Side-chain changes in a minibinder against a SnoaL-like enzyme

The target is a putative SnoaL-like aldol condensation-catalyzing enzyme from Eubacteriales: MTNKEVVAAMYKEFFNDHDVNAALKYVREDYIQHNPGVTQGRAGLMEGFAKKFEVDPTFHLEIKMMIEDGDMIAVYLKNVDPEGNTKCRVVDIYRMEDGKLAEHWDVLQPC

The starting design is an 87-residue minibinder: GKFNLAAIKTKAGARRSQRRLLRQMVRLFERLVRVEAQLARAIRRYGSRSRRARALQRRQARLTRRIQRLAYRFAAMYDKLVLLDKQ

The site lies mostly on the target's beta strands. Target M65, I67, M72, A74, Y76, V91, I93, W105 and V107 form a largely hydrophobic surface, accompanied by polar residues such as K64, D69, R89 and Q109. Two binder helices lie against it, the first presenting L22, M25, V26 and F29, among others, and the second A71, F74, A75 and Y78. All structures and binding outcomes here are predicted; none is measured.

Each mutant is compared with the parent, the best design up to that point. Changes are always in the binder, and target residues are labelled as such.

A75I is predicted to stabilize the complex greatly. The alanine on the second helix reaches only target Y76, whereas isoleucine keeps that contact and extends to target R89, V91 and Q109. The larger, branched side chain probably fills space left open by the methyl group, meeting the nonpolar portions of the arginine and glutamine as well. This mutant becomes the parent.

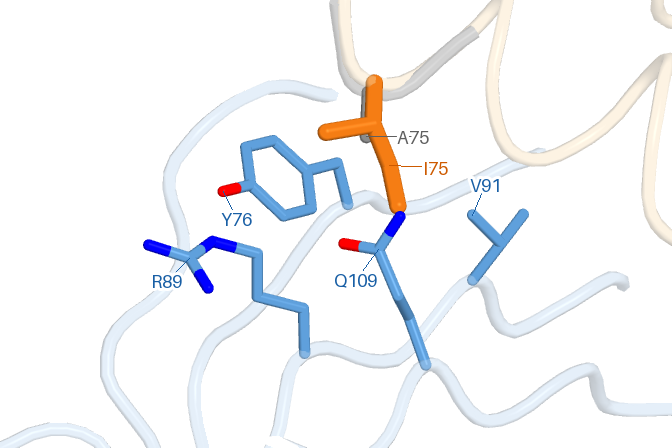
A75I among target Y76, R89, V91 and Q109, with the old side chain in gray, the new one in orange and target residues in blue. The close-ups each come from a single predicted structure, whose polar contacts are dashed; only those that persist from model to model count as bonds in the text.

Y72I/L81P comes out behind in the prediction. Binder Y72 rests against target Q109, which isoleucine only grazes, and proline gives up the faint contact of binder L81 with target M65. Proline also lacks the amide hydrogen used in helical hydrogen bonding, so it may distort the end of the second helix. Either change could be responsible, and neither is kept.

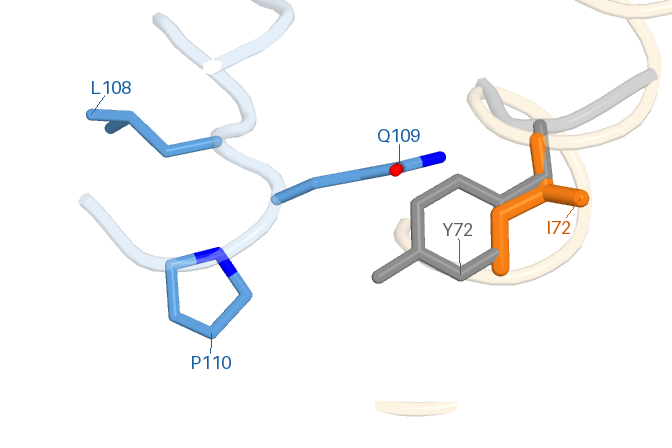
Y72I beside target L108, Q109 and P110.

With R15M/F74A, the modelled interface deteriorates sharply, and the binder adopts a different pose. Binder F74 lies across target M65, I67, A74, Y76 and V91 in the parent, but the alanine merely brushes target I93 and V107. On the first helix, methionine loses the arginine's contact with target I67. Removing so central a ring is a plausible cause, though this pair cannot separate the two effects. The parent stays.

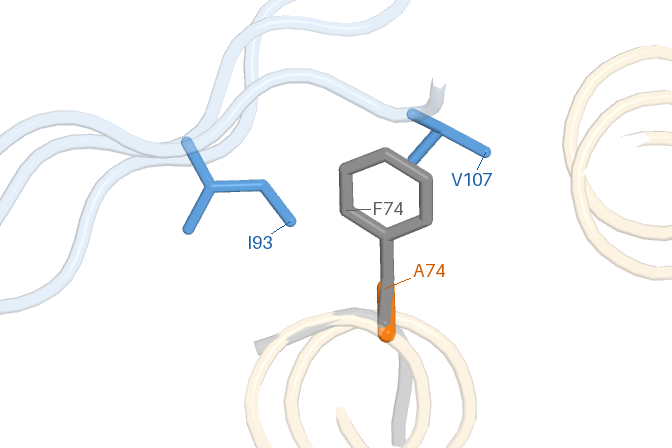
F74A near target I93 and V107, with the parent binder laid onto the new pose.

The Y78L mutant is expected to be a much weaker binder and is set aside. Leucine still meets target M65 and Y76 but lacks the tyrosine's reach to target K64, and binder F74, a turn away, loses target M65. Hydrophobic character alone evidently does not replace the tyrosine, and some of the cost may come from disturbing its neighbor.

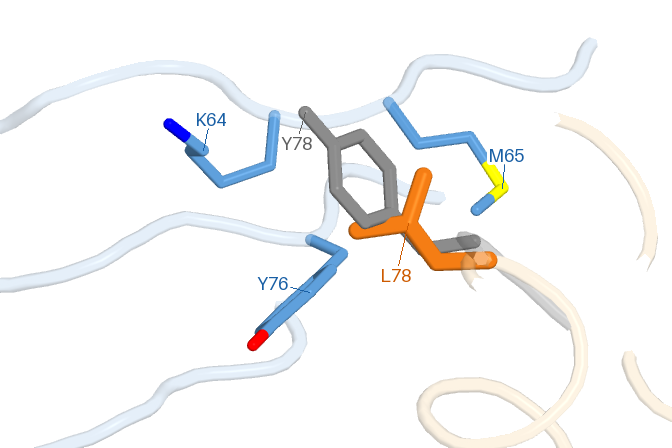
Y78L with target K64, M65 and Y76.

V26M leaves the prediction about where it was. On the first helix, valine touches target M72, and the longer methionine adds target I93 and W105. Meanwhile binder L22, R23 and F29 lose packing against target M72, D69 and I93, respectively. The gains and losses seem to cancel, and valine is retained.

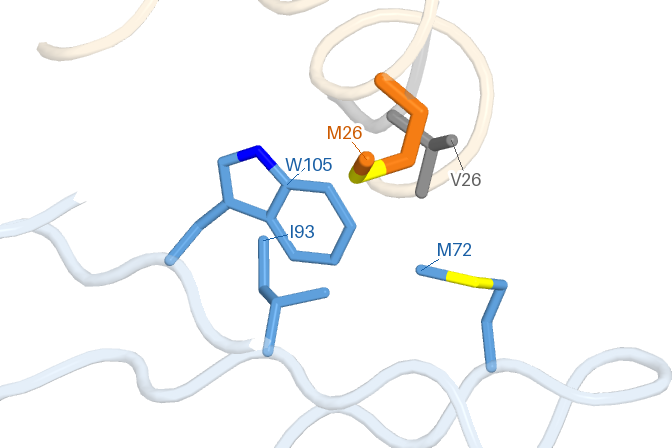
V26M against target M72, I93 and W105.

M77V comes out ahead in the prediction and is carried forward. Neither side chain at this second-helix position holds a consistent contact with the target in this comparison. Elsewhere, binder R19 picks up target I67 while binder F74 loses target M65. These shifts do not explain the gain.

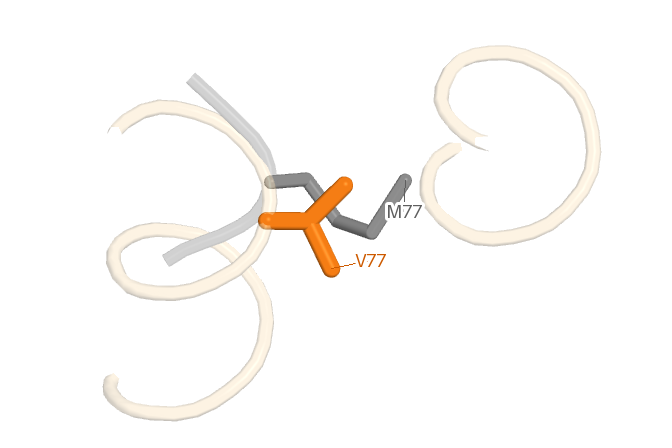
M77V, with no target residue close enough to be drawn.

A71V is predicted to destabilize the complex severely. Valine meets the same target residues as alanine, V91 and V107, but binder F74 and I75 both lose target V91. The likely reading is that the second helix sits very close to the strands here, so two extra methyl groups prop its other side chains away. Alanine stays.

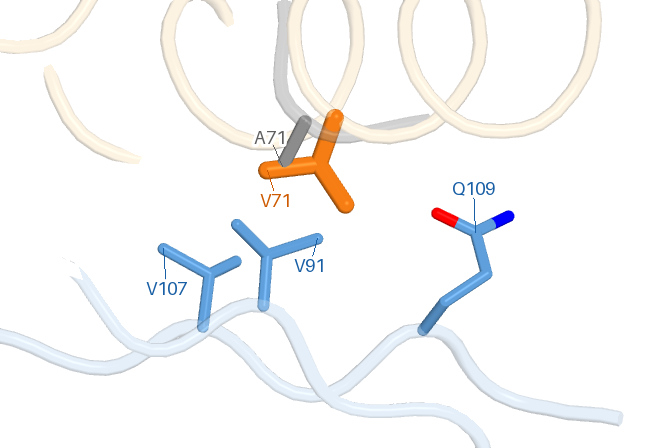
A71V next to target V91, V107 and Q109.

For R19V, the modelled interface is about as good as the parent's. Arginine on the first helix leans on target I67, while valine touches target D69 instead. Neither length nor positive charge appears essential here, and the change is not adopted.

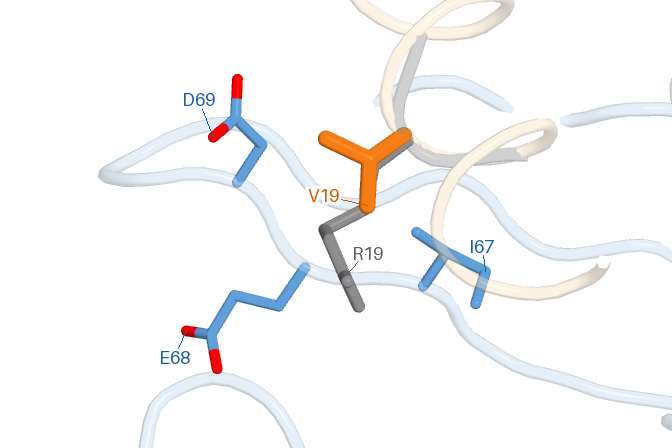
R19V alongside target I67, E68 and D69.

I67Y, on the binder's second helix, falls far behind in the prediction. The isoleucine only skims target V107. Tyrosine settles against that valine, but binder F29 loses its own contact with it. The bulky ring may crowd the place where the two helices meet the target, so the new contact could come at the expense of the overall fit. The parent is unchanged.

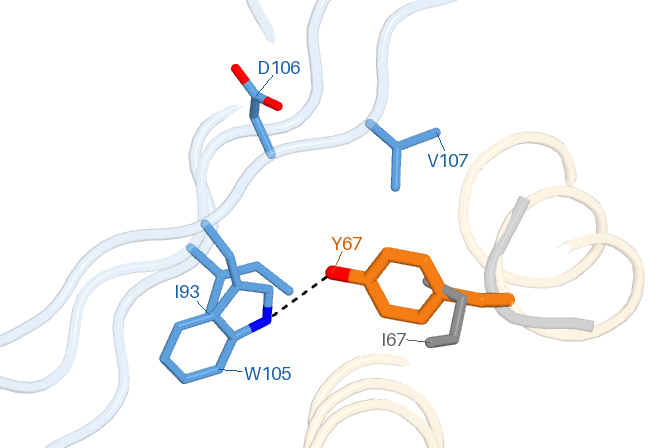
Binder change I67Y near target I93, W105, D106 and V107.

A71Y is expected to give a far weaker binder. Alanine fits against target V91 and V107, but with tyrosine the binder cannot be placed reliably at all, so there are no new contacts to interpret. Together with the valine mutant, this suggests that there is room for little more than a methyl group. Alanine is again retained.

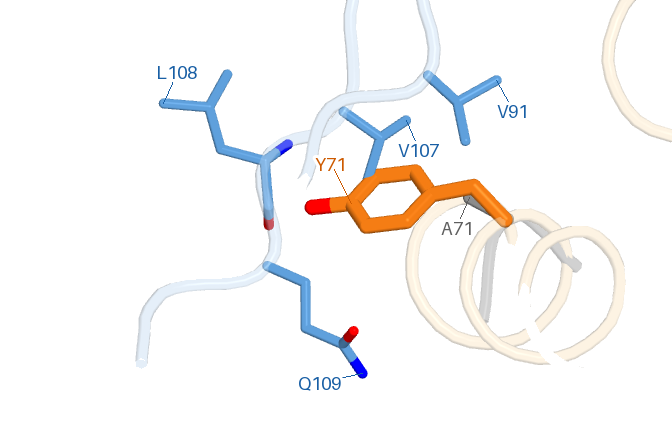
The A71Y mutant laid onto the parent's pose, with target V91, V107, L108 and Q109.

With Q18G/Y78G, the modelled interface improves, and this mutant becomes the parent. Binder Q18 had rested on target M65 and I67, and binder Y78 on target K64, M65 and Y76; the glycines hardly reach this surface. In exchange, binder L22 gains target I67 and D69, and binder F74 regains target M65. Glycine usually costs helix stability, but trimming both helices may let these hydrophobic neighbors seat better. That would fit Y78L, where binder F74 lost target M65, although neither glycine can be credited alone.

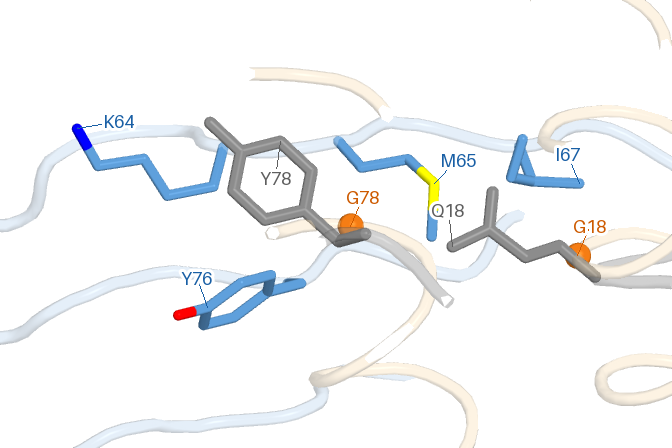
Q18G/Y78G around target K64, M65, I67 and Y76.

F74Y/G78W is predicted to destabilize the complex. Tyrosine keeps the phenylalanine's partners except target V75 and hydrogen bonds to the backbone of target I67 and A74. Tryptophan covers target K64, M65 and Y76, which glycine scarcely touched, and bonds to the backbone of that lysine. However, binder L22 loses target I67, and binder D79 loses both its packing and its hydrogen bond with target Y76. The new bonds may not repay the cost of burying polar groups and displacing neighbors. Both changes are dropped.

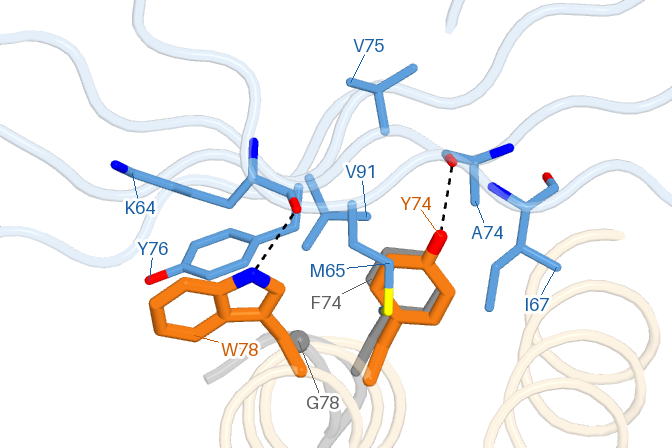
F74Y/G78W with target K64, M65, I67, A74, V75, Y76 and V91.

F29L comes out roughly level in the prediction. Leucine keeps target I93 and W105 but does not reach target V107. Along the same helix, binder L22 trades target I93 for E68, and binder V33 leaves target H34. A smaller hydrophobic side chain seems adequate here, but the parent keeps phenylalanine.

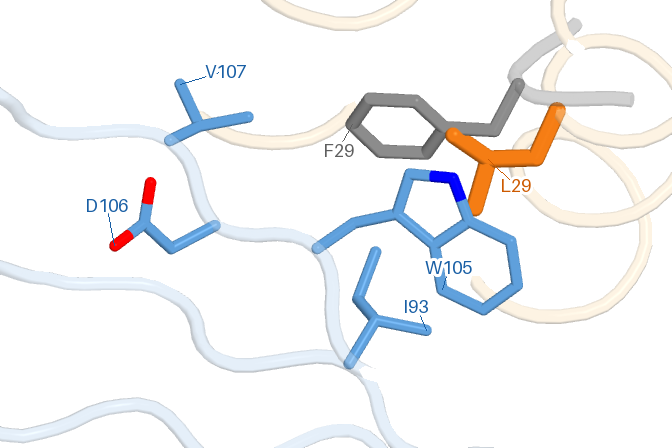
F29L beside target I93, W105, D106 and V107.

F74A, now on its own, is expected to make a weaker binder. The ring spans target M65, I67, A74, V75, Y76 and V91, while alanine retains only a glancing contact with target M65. Binder L22 and V77 also lose target D69 and M65, respectively. This single change supports the inference that the ring anchors the second helix on the hydrophobic strands, and phenylalanine stays.

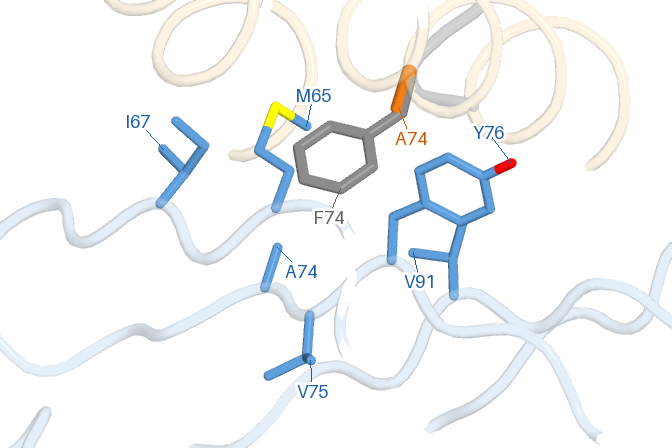
F74A over target M65, I67, A74, V75, Y76 and V91.

R19W makes no appreciable difference to the predicted complex. In place of the arginine's contact with target I67, tryptophan lies against target D69 and hydrogen bonds to it, while binder L22 exchanges target I93 for E68. As with valine, quite different chemistry is tolerated without benefit, and arginine remains.

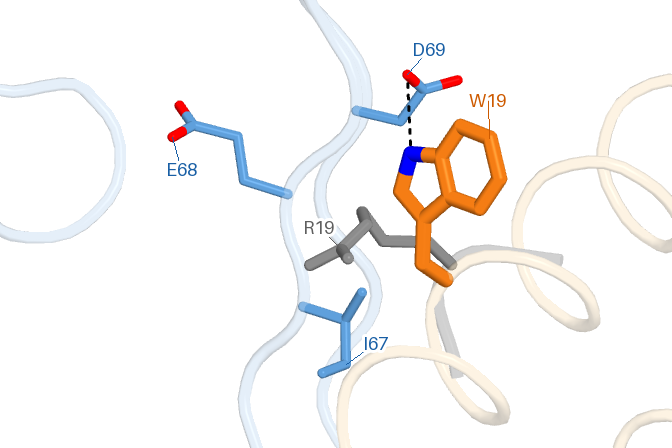
R19W near target I67, E68 and D69.

The R23K/Q68F mutant is expected to bind about as well as the parent. Lysine preserves the arginine's packing and salt bridge with target D69, as suits another long, positive side chain. On the second helix, phenylalanine makes fuller contact with target V107 than glutamine does. The pair brings no net advantage and is not carried forward.

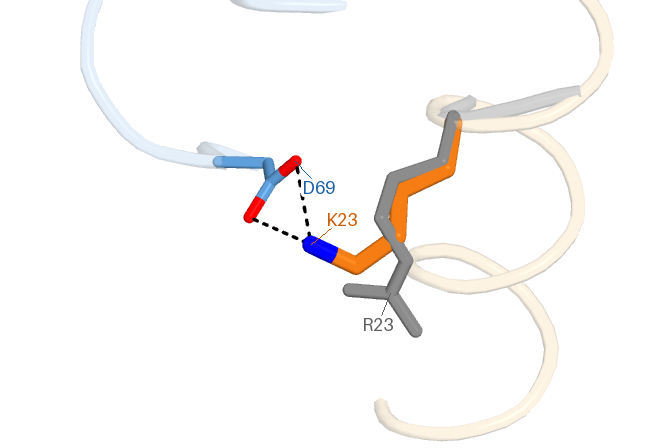
R23K facing target D69.

Q24A/L81F leaves the modelled interface about even with the parent's. Neither glutamine nor alanine at binder position 24 engages the target consistently, and phenylalanine at 81 rests on target M65 just as leucine does. The larger ring finds no new partner, and the parent stands.

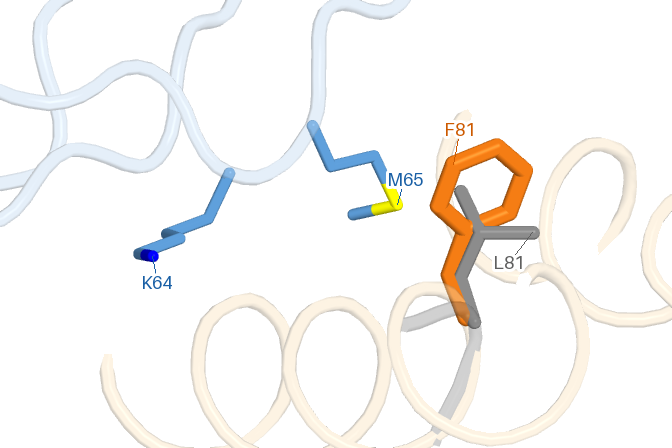
L81F beside target K64 and M65.

L81D comes out neither ahead nor behind in the prediction. Aspartate touches target M65 as leucine did, despite its charge. This position near the end of the second helix is probably exposed enough for a carboxylate to stay in water. Leucine is kept.

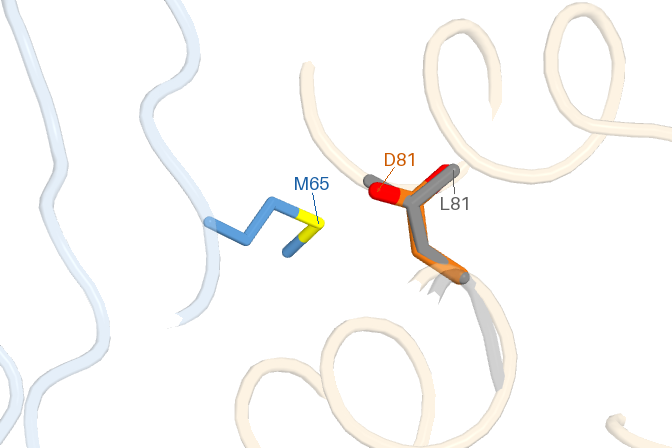
L81D next to target M65.

The best design overall is Q18G/A75I/M77V/Y78G, which has a confidently modelled interface and is expected to be a much stronger binder than the start: GKFNLAAIKTKAGARRSGRRLLRQMVRLFERLVRVEAQLARAIRRYGSRSRRARALQRRQARLTRRIQRLAYRFIAVGDKLVLLDKQ

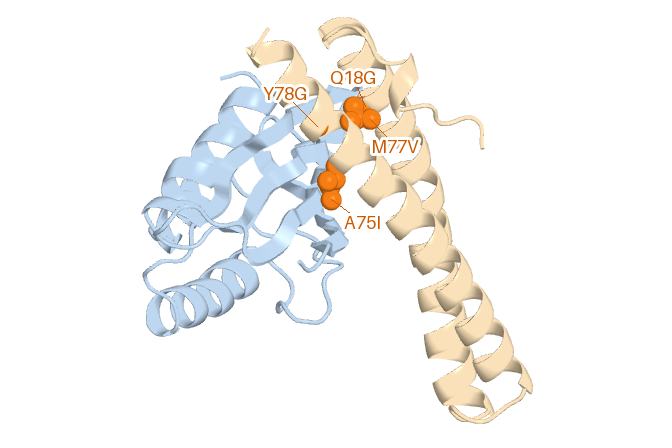
The final complex, with the target in pale blue, the binder in pale orange and the side chains that differ from the start as orange spheres.

The predictions favor a binder that lays closely fitting hydrophobic side chains across the target's strands. On the second helix, that means a small alanine at 71 against target V91 and V107, phenylalanine at 74 over the patch around target M65, I67 and Y76, and isoleucine at 75 reaching target R89, V91 and Q109. On the first helix, binder L22, M25, V26 and F29 cover the surface around target M72, I93 and W105, with methionine tolerated at 26 and leucine at 29. Arginine or lysine at binder 23 pairs with target D69. Valine at 77 is favored for unclear reasons, and glycines at 18 and 78 are favored as a pair.

Binder positions 19 and 81 accept varied chemistry, though proline at 81 is suspect. The predictions argue against enlarging binder A71, removing the ring of binder F74, or placing tyrosine at binder 67 or leucine at 78. Added bulk and extra hydrogen bonds tend to bring no predicted gain when they cost neighboring side chains their hold on the target.